# Reading an Acidic Turn and a Lysine Strand: A Nanobody Against a Nucleic Acid-Binding Protein

Let's begin with the surface. The target is a nucleic acid-binding protein from Syntrophomonadaceae, and the sequence shown may be only one domain of it. The patch our binder covers is strikingly charged. On one side are the basic residues Lys26, Lys47, Lys48, Lys52 and Arg54, mostly on strands. Close by is an acidic stretch, Glu81, Asp83 and Glu84, running from a strand into a loop. Between the charges lie Tyr21 and Phe28, which offer aromatic surface.

MFNYNEFYWQKINKNELFMQYCSPCKCFVFYPRERCPHCLKSTLEWKKMSGKGRIYSYTTVHVSSLPDFDNKTPYIYAIVELDEGPRMPTNIYNCSPETVSVDMPVKLDFIERNDKKLPIFVPFFELEK

The binder is a nanobody, a single antibody domain that reaches its target mainly through three loops, CDR1, CDR2 and CDR3. Both chains are numbered sequentially from their first residue.

Starting binder: QVQLVESGGGLVRTGGSLRLSCAASGSISEMGVVKWYRQAPGLQREWIATIRPGGRPSYASSVEGRFTGSRENEETVYLYLNNLEPEDTAVYYCEVYDFDDGPYYWGQGTQVTVSS

Every structure and every effect described here comes from model predictions, so experiments could tell a different story.

In the starting model, the binder's charges answer the target's. From CDR1, Glu30 forms a salt bridge with target Lys26, and Lys35 forms one with target Asp83. From CDR2, Arg52 pairs with target Glu81. In CDR3, Phe99 lies against target Tyr21, Phe28 and Glu84, while Tyr97 rests on Ser50. This is our first reference. Each design is compared with the reference of the moment, and replaces it only if it is predicted to be better.

## Gly54→Val + Tyr104→Asp

The first design changes Gly54 in CDR2 to valine and Tyr104 in CDR3 to aspartate. The predicted effect is strongly negative, and the reference stays.

In the reference, Gly54 makes a backbone-to-backbone hydrogen bond with target Lys26, and Tyr104 packs against target Lys52. With both substitutions in place, the model no longer settles on a trustworthy complex, so there are no new contacts to interpret. Valine's added bulk at a glycine that sits right against the target may be part of the problem, but the pair doesn't tell us which substitution does the harm.

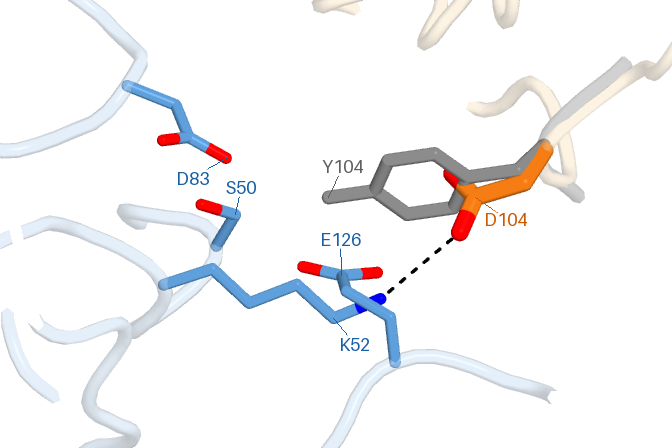
Tyr104→Asp in close-up, with the old side chain in gray, the new one in orange and target residues Ser50, Lys52, Asp83 and Glu126 in blue. Throughout, dashed lines are the polar contacts of just the one model drawn; the text goes by what most predictions agree on, which may be fewer bonds.

## Val34→Ala + Phe99→Leu

Next, Val34 in CDR1 becomes alanine and Phe99 in CDR3 becomes leucine. The predicted effect is roughly neutral, so neither substitution is carried forward.

Residue 34 has no steady contact with the target before or after. Phe99 touches target Tyr21, Phe28 and Glu84; Leu99 keeps only Phe28. Elsewhere, binder Lys35 is no longer close to the like-charged target Arg54. Perhaps leucine, still nonpolar, preserves enough of the contact with Phe28 to hold the design level.

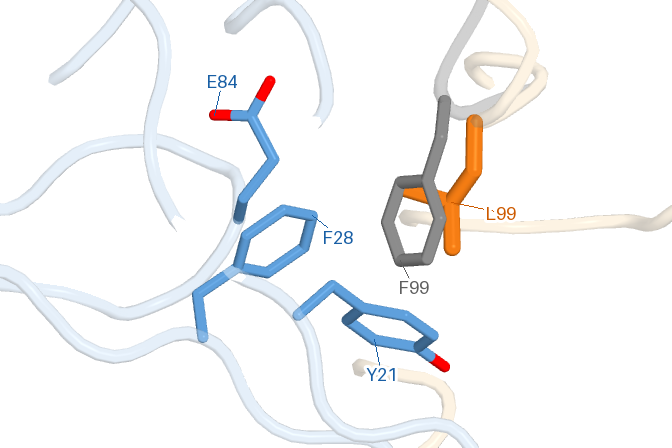
Phe99→Leu in close-up, with target residues Tyr21, Phe28 and Glu84.

## Pro53→Ala + Gly54→Val

Now two neighbors in CDR2 change together: Pro53 to alanine and Gly54 to valine. The predicted effect is negative, and by a wide margin. The reference is unchanged.

Both residues meet target Lys26 in the reference, Pro53 by packing on it and Gly54 through the backbone hydrogen bond. In the variant, the placement of the binder is too uncertain to read either contact. This is the second design with Gly54→Val to fall far behind, which makes valine's bulk a reasonable suspect, though it has not been tested alone.

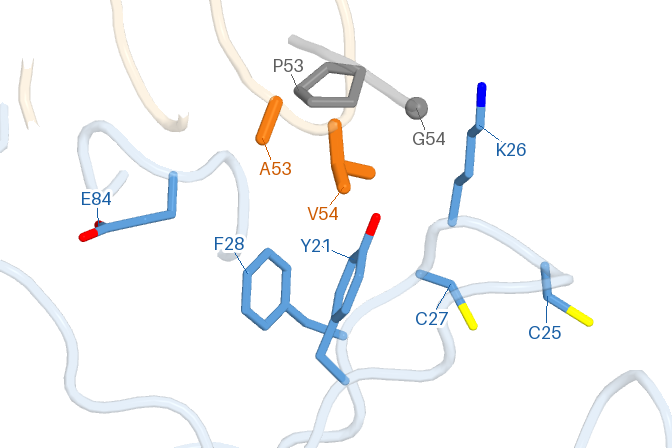
Gly54→Val and Pro53→Ala in close-up, with target residues Tyr21, Cys25, Lys26, Cys27, Phe28 and Glu84.

## Tyr97→Trp + Asp101→Ile

Both substitutions here are in CDR3: Tyr97 to tryptophan and Asp101 to isoleucine. This time the predicted effect is plainly negative, and the reference holds.

The contacts alone would not lead you to expect that. Tyr97 packs on target Ser50, whereas Trp97 reaches Lys48, Met49 and Ser50 and adds a hydrogen bond to the backbone of Lys48. Binder Val33 also gains contact with target Glu84. Residue 101 has no steady target contact in either version. So the interface looks richer and still ranks lower, and nothing in the contacts explains why.

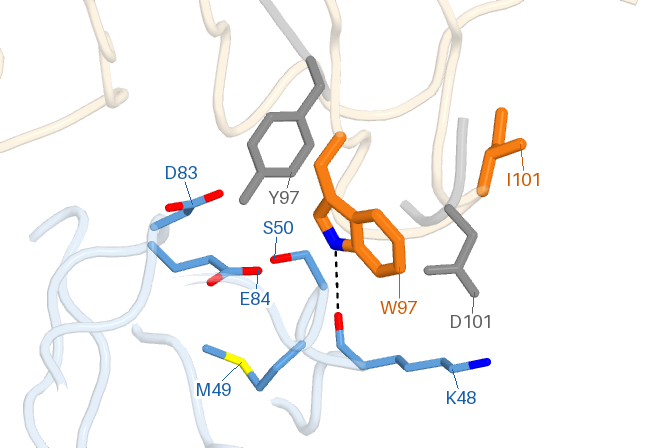
Tyr97→Trp and Asp101→Ile in close-up, with target residues Lys48, Met49, Ser50, Asp83 and Glu84.

## Tyr97→His + Phe99→Gly

We stay in CDR3, with Tyr97 going to histidine and Phe99 to glycine. The predicted effect is strongly negative; nothing is carried forward.

What the reference has here is Tyr97 on target Ser50 and Phe99 against target Tyr21, Phe28 and Glu84. The variant gives no dependable picture of the complex. A likely contributor is that glycine has no side chain to offer the aromatic surface of Tyr21 and Phe28, although the histidine may matter too.

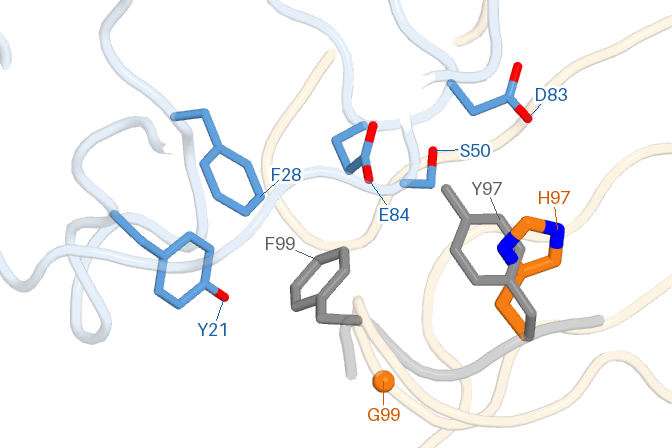
Phe99→Gly and Tyr97→His in close-up, the variant laid onto the earlier design's pose, with target residues Tyr21, Phe28, Ser50, Asp83 and Glu84.

## Lys35→Asn + Arg52→Asn

This design replaces two basic residues with asparagine: Lys35 in CDR1 and Arg52 in CDR2. Its predicted effect is heavily negative, and the reference remains in place.

Lys35 packs on target Asp83 and forms a salt bridge with it, while also sitting near the like-charged Arg54. Arg52 has a salt bridge with target Glu81, a side-chain hydrogen bond to the backbone of Asp83, and packing on Gly85. After the change, the model has no clear view of how the proteins meet. The inference is simple: asparagine is polar but uncharged, so it cannot replace either salt bridge to this acidic stretch.

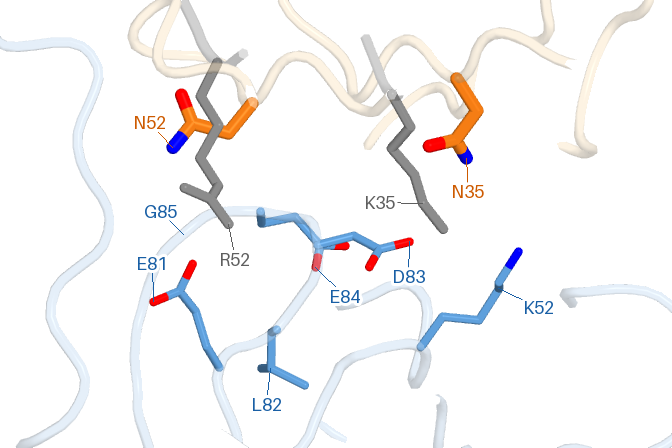
Arg52→Asn and Lys35→Asn in close-up, with target residues Lys52, Glu81, Leu82, Asp83, Glu84 and Gly85.

## Val33→Ala + Phe99→Leu

Here Val33 in CDR1 is trimmed to alanine, and Phe99 in CDR3 becomes leucine. The predicted effect is positive. Both substitutions are carried forward, and this design becomes the reference.

Val33 packs on target Asp83; Ala33 packs on Asp83 and Glu84. Leu99 keeps Tyr21 and Phe28 and exchanges Glu84 for Lys47. Around them, Glu30 gains contact with target Tyr21 and Ser23, and the Tyr97 side chain gains a hydrogen bond to the backbone of Lys48. There are losses as well, including Arg52's packing on Gly85. A smaller residue at 33 may let the surfaces settle closer together. Phe99→Leu was roughly neutral beside Val34→Ala, so the gain may depend on Val33→Ala or on the combination; neither is isolated.

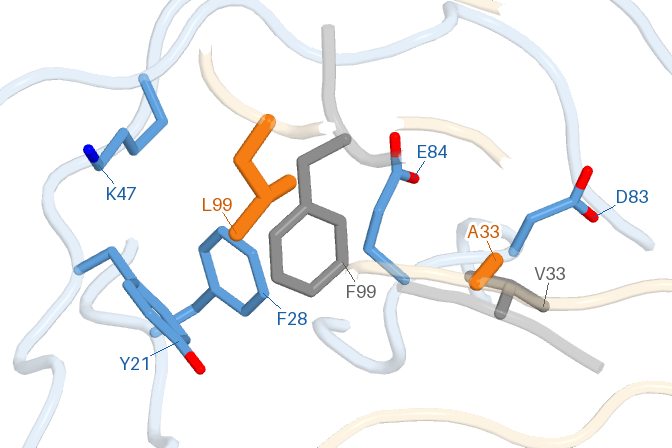
Phe99→Leu and Val33→Ala in close-up, with target residues Tyr21, Phe28, Lys47, Asp83 and Glu84.

## Glu30→Tyr + Lys35→Asn

Working from the new reference, this design changes two CDR1 residues, Glu30 to tyrosine and Lys35 to asparagine. The predicted effect is strongly negative, and the reference stays.

Glu30 now packs on target Tyr21, hydrogen-bonds to Ser23 and forms a salt bridge with Lys26. Lys35 still pairs with Asp83. In the variant the arrangement of the two proteins is unresolved. Each substitution removes a charge that had an opposite partner on the target, which probably costs the design, though the two losses cannot be separated.

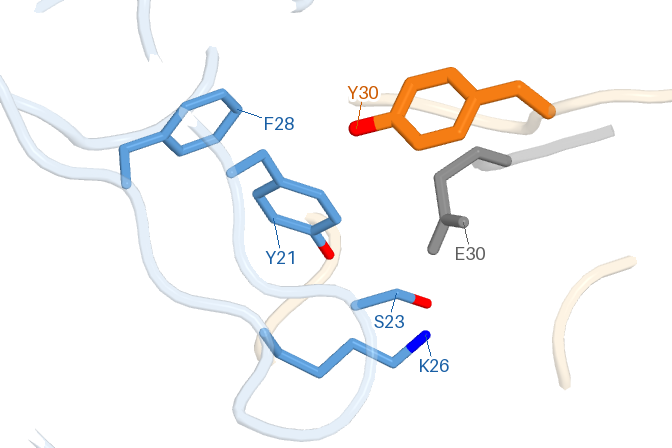
Glu30→Tyr in close-up, the variant laid onto the earlier design's pose, with target residues Tyr21, Ser23, Lys26 and Phe28.

## Leu99→Met + Tyr105→Phe

These two CDR3 substitutions look gentle on paper: Leu99 to methionine and Tyr105 to phenylalanine. Even so, the predicted effect is negative, and large. The reference does not change.

Leu99 packs on target Tyr21, Phe28 and Lys47, while Tyr105 has no steady contact with the target. The variant yields no reliable complex. Methionine is nonpolar like leucine, so polarity is no explanation at 99, and the contacts offer no other.

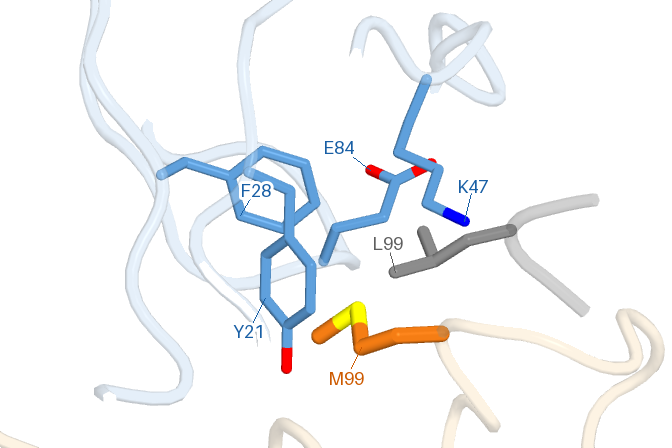
Leu99→Met in close-up, with target residues Tyr21, Phe28, Lys47 and Glu84.

## Lys35→Gly + Asp100→Ile

Lys35 in CDR1 now becomes glycine, and Asp100 in CDR3 becomes isoleucine. The predicted effect is again strongly negative, with neither substitution kept.

In the reference, Lys35 forms its salt bridge with target Asp83, and Asp100 forms one with target Lys47. The model cannot place the variant with confidence. Both replacements are uncharged, so neither can restore its salt bridge, and that is the likeliest reading of the drop.

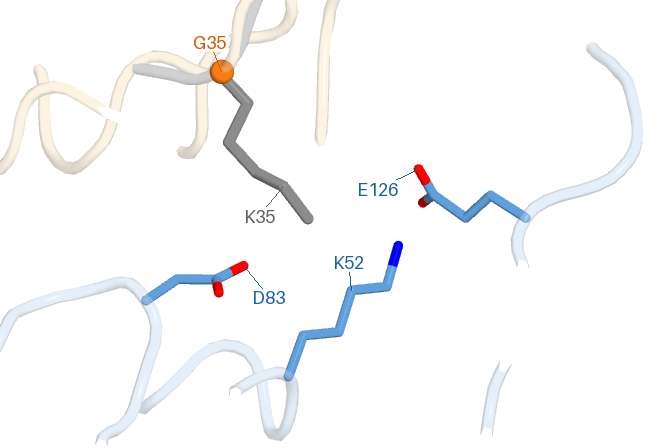
Lys35→Gly in close-up, the variant laid onto the earlier design's pose, with target residues Lys52, Asp83 and Glu126.

## Glu30→Asp + Leu99→His

This design shortens Glu30 in CDR1 to aspartate and turns Leu99 in CDR3 into histidine. It, too, has a strongly negative predicted effect, and the reference stands.

This time the contacts can be read. Asp30 keeps the negative charge but pairs with target Lys47, giving up Lys26, Tyr21 and Ser23. His99 packs on Lys47 and Glu84 and hydrogen-bonds to the backbone of Lys48, but no longer touches Tyr21 or Phe28. Binder Asp100 loses its salt bridge with Lys47. Perhaps the more polar histidine is a poorer match for that aromatic surface, but the shift at residue 30 could weigh just as much.

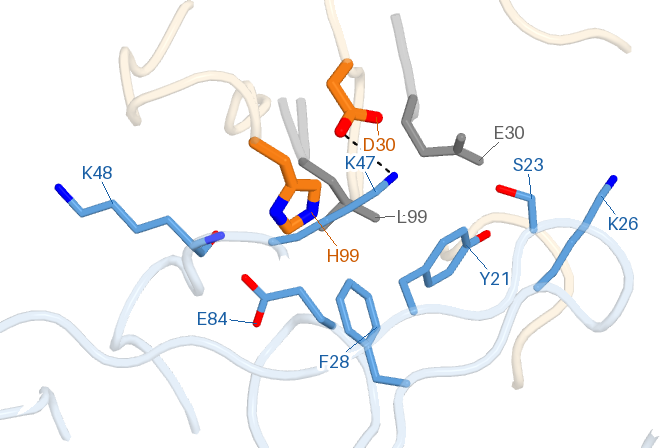
Leu99→His and Glu30→Asp in close-up, with target residues Tyr21, Ser23, Lys26, Phe28, Lys47, Lys48 and Glu84.

## Val34→Ala + Pro53→Ala

Two residues are reduced to alanine: Val34 in CDR1 and Pro53 in CDR2. The predicted effect is positive. Both substitutions join Ala33 and Leu99, and we have a new reference.

Residue 34 still has no steady target contact. Pro53 packs on target Tyr21, while Ala53 packs on Lys26. Glu30 gains a hydrogen bond to Tyr21, and Arg52 regains its packing on Gly85. One possibility is that the smaller Ala53 leaves Tyr21 freer to meet Glu30. Still, the two substitutions arrive together, so the credit is shared.

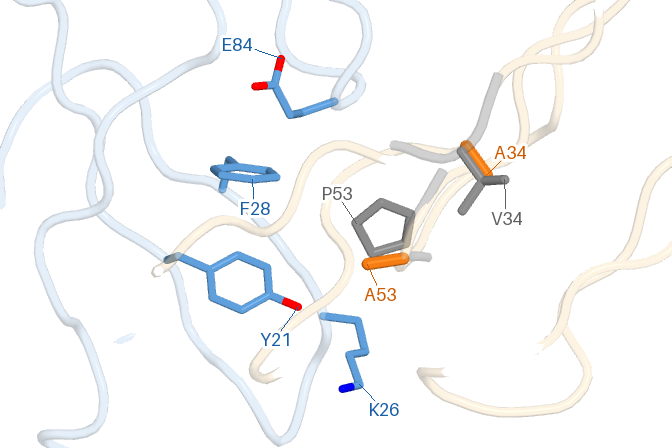
Pro53→Ala and Val34→Ala in close-up, with target residues Tyr21, Lys26, Phe28 and Glu84.

## Gly32→Arg + Arg52→Gly

Here an arginine appears and another disappears: Gly32 in CDR1 becomes arginine, and Arg52 in CDR2 becomes glycine. The predicted effect is strongly negative, so the reference is kept.

Arg32 packs on target Glu84 and its side chain hydrogen-bonds to that residue's backbone, where Gly32 made only slight contact. Gly52, however, merely grazes Arg54 and Glu81, in place of Arg52's salt bridge with Glu81 and its contacts with Asp83, Glu84 and Gly85. The whole binder shifts. Some new contacts form, such as Trp47 on target Pro105, but Glu30 loses its salt bridge with Lys26 and its contacts with Tyr21 and Ser23. The likely lesson is that a positive charge at 32 doesn't stand in for the one lost at 52.

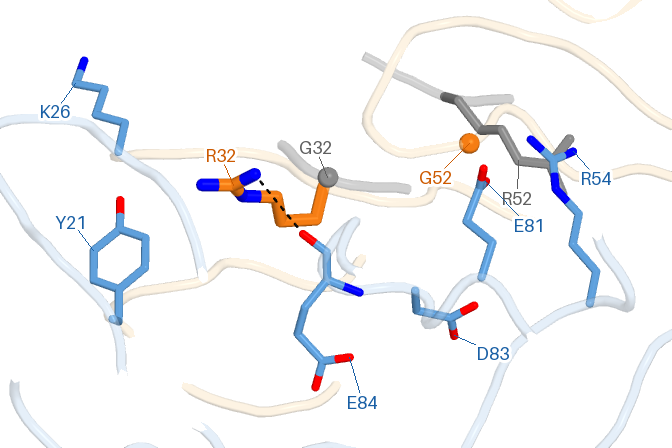
Arg52→Gly and Gly32→Arg in close-up, the old binder laid onto the new pose, with target residues Tyr21, Lys26, Arg54, Glu81, Asp83 and Glu84.

## Gly32→Asp + Leu99→Pro

Gly32 in CDR1 is changed again, now to aspartate, along with Leu99 in CDR3 to proline. The predicted effect is negative by a large margin, and the reference is untouched.

Gly32 lies lightly against target Glu84, and Leu99 packs on Tyr21, Phe28 and Lys47. No usable pose emerges for the variant. An aspartate placed near Glu84 would bring like charges together, a plausible cost, but proline at 99 may be just as much to blame.

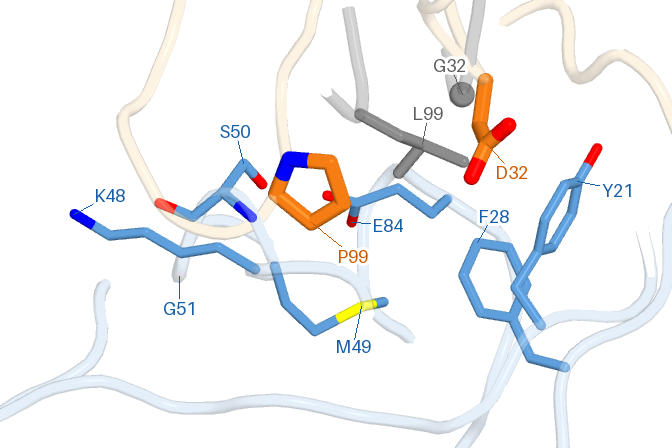
Leu99→Pro and Gly32→Asp in close-up, the variant laid onto the earlier design's pose, with target residues Tyr21, Phe28, Lys48, Met49, Ser50, Gly51 and Glu84.

## Gly54→Pro + Asp100→Gln

In this design, Gly54 in CDR2 becomes proline and Asp100 in CDR3 becomes glutamine. Once more the predicted effect is strongly negative, and nothing is carried forward.

Gly54 has slight contact with target Lys26, and Asp100 forms a salt bridge with Lys47. The predicted complex is too uncertain to interpret. Glutamine is polar but neutral, so losing the charge pair with Lys47 is one probable cost; proline's share is unknown.

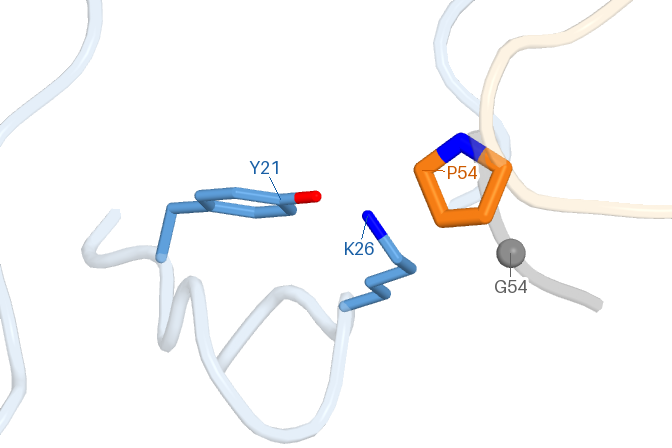
Gly54→Pro in close-up, with target residues Tyr21 and Lys26.

## Lys35→Asp + Asp100→Glu

Lys35 in CDR1 is now reversed in charge to aspartate, while Asp100 in CDR3 is lengthened to glutamate. The predicted effect is strongly negative, and the reference survives.

Glu100 keeps the salt bridge with target Lys47. Asp35 finds a new partner in Lys52, but now sits near the like-charged Asp83, where Lys35 had a salt bridge. The binder shifts, and Glu30 loses its salt bridge with Lys26 and its hydrogen bond to Tyr21. The reversed charge facing Asp83 is the most natural suspect, since Glu100 at least holds on to its partner.

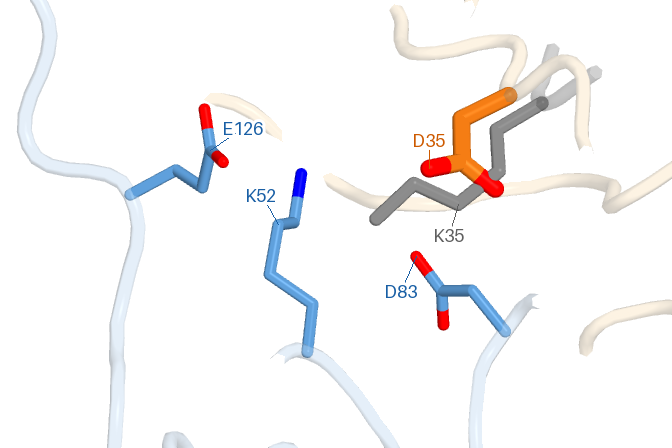
Lys35→Asp in close-up, with target residues Lys52, Asp83 and Glu126.

## The best design: Val33→Ala + Val34→Ala + Pro53→Ala + Phe99→Leu

The overall best is the reference we now hold, which carries these four substitutions. Compared with the starting binder, its predicted effect is strongly positive, and its interface is modelled with confidence.

Best design: QVQLVESGGGLVRTGGSLRLSCAASGSISEMGAAKWYRQAPGLQREWIATIRAGGRPSYASSVEGRFTGSRENEETVYLYLNNLEPEDTAVYYCEVYDLDDGPYYWGQGTQVTVSS

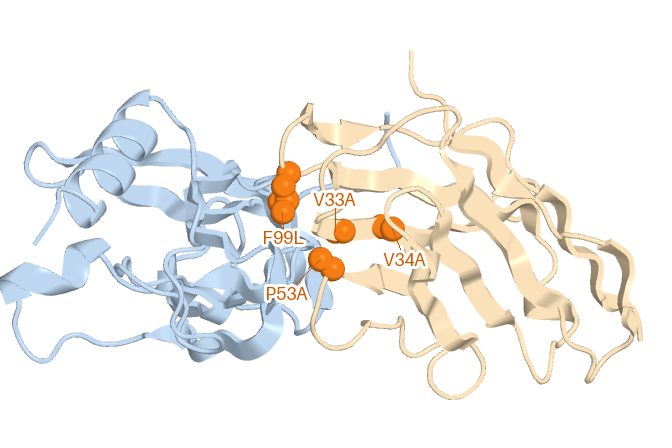
The whole final complex, with the target in pale blue, the binder in pale orange and the side chains that differ from the start as orange spheres.

## What this target wants from a binder

First, the predictions favor matching charge with opposite charge. Binder positions 35 and 52 face the acidic stretch and do best as lysine and arginine: Lys35 pairs with target Asp83, and Arg52 with Glu81. Asparagine, glycine and aspartate at 35, and asparagine and glycine at 52, all appear in designs that fall far behind, though always beside another substitution.

On the basic side, position 30 favors glutamate, which reaches Lys26, Tyr21 and Ser23. Tyrosine and the shorter aspartate both come with large losses. Position 100 favors aspartate, opposite Lys47. Even glutamate, which keeps that salt bridge, belongs to a poor design, but there Lys35→Asp clouds the verdict.

Position 99 wants a nonpolar side chain against Tyr21 and Phe28, and leucine serves best so far. Glycine, histidine and proline accompany large losses. So does methionine, a warning that being nonpolar isn't sufficient. At 97, tyrosine remains the safest choice, since designs with tryptophan or histidine there rank lower.

Small residues suit several places. Alanine at 33, 34 and 53 is part of the best design, although no single one can claim the gain. Glycine is best left alone at 54, where valine and proline both accompany steep drops, and at 32, where arginine and aspartate do the same.

Finally, be wary of counting contacts. Tryptophan at 97 touches more of the target and its design still ranks lower. What the predictions favor is a binder that keeps its charge pairs, offers leucine to the aromatic patch, and stays small where the two surfaces run close.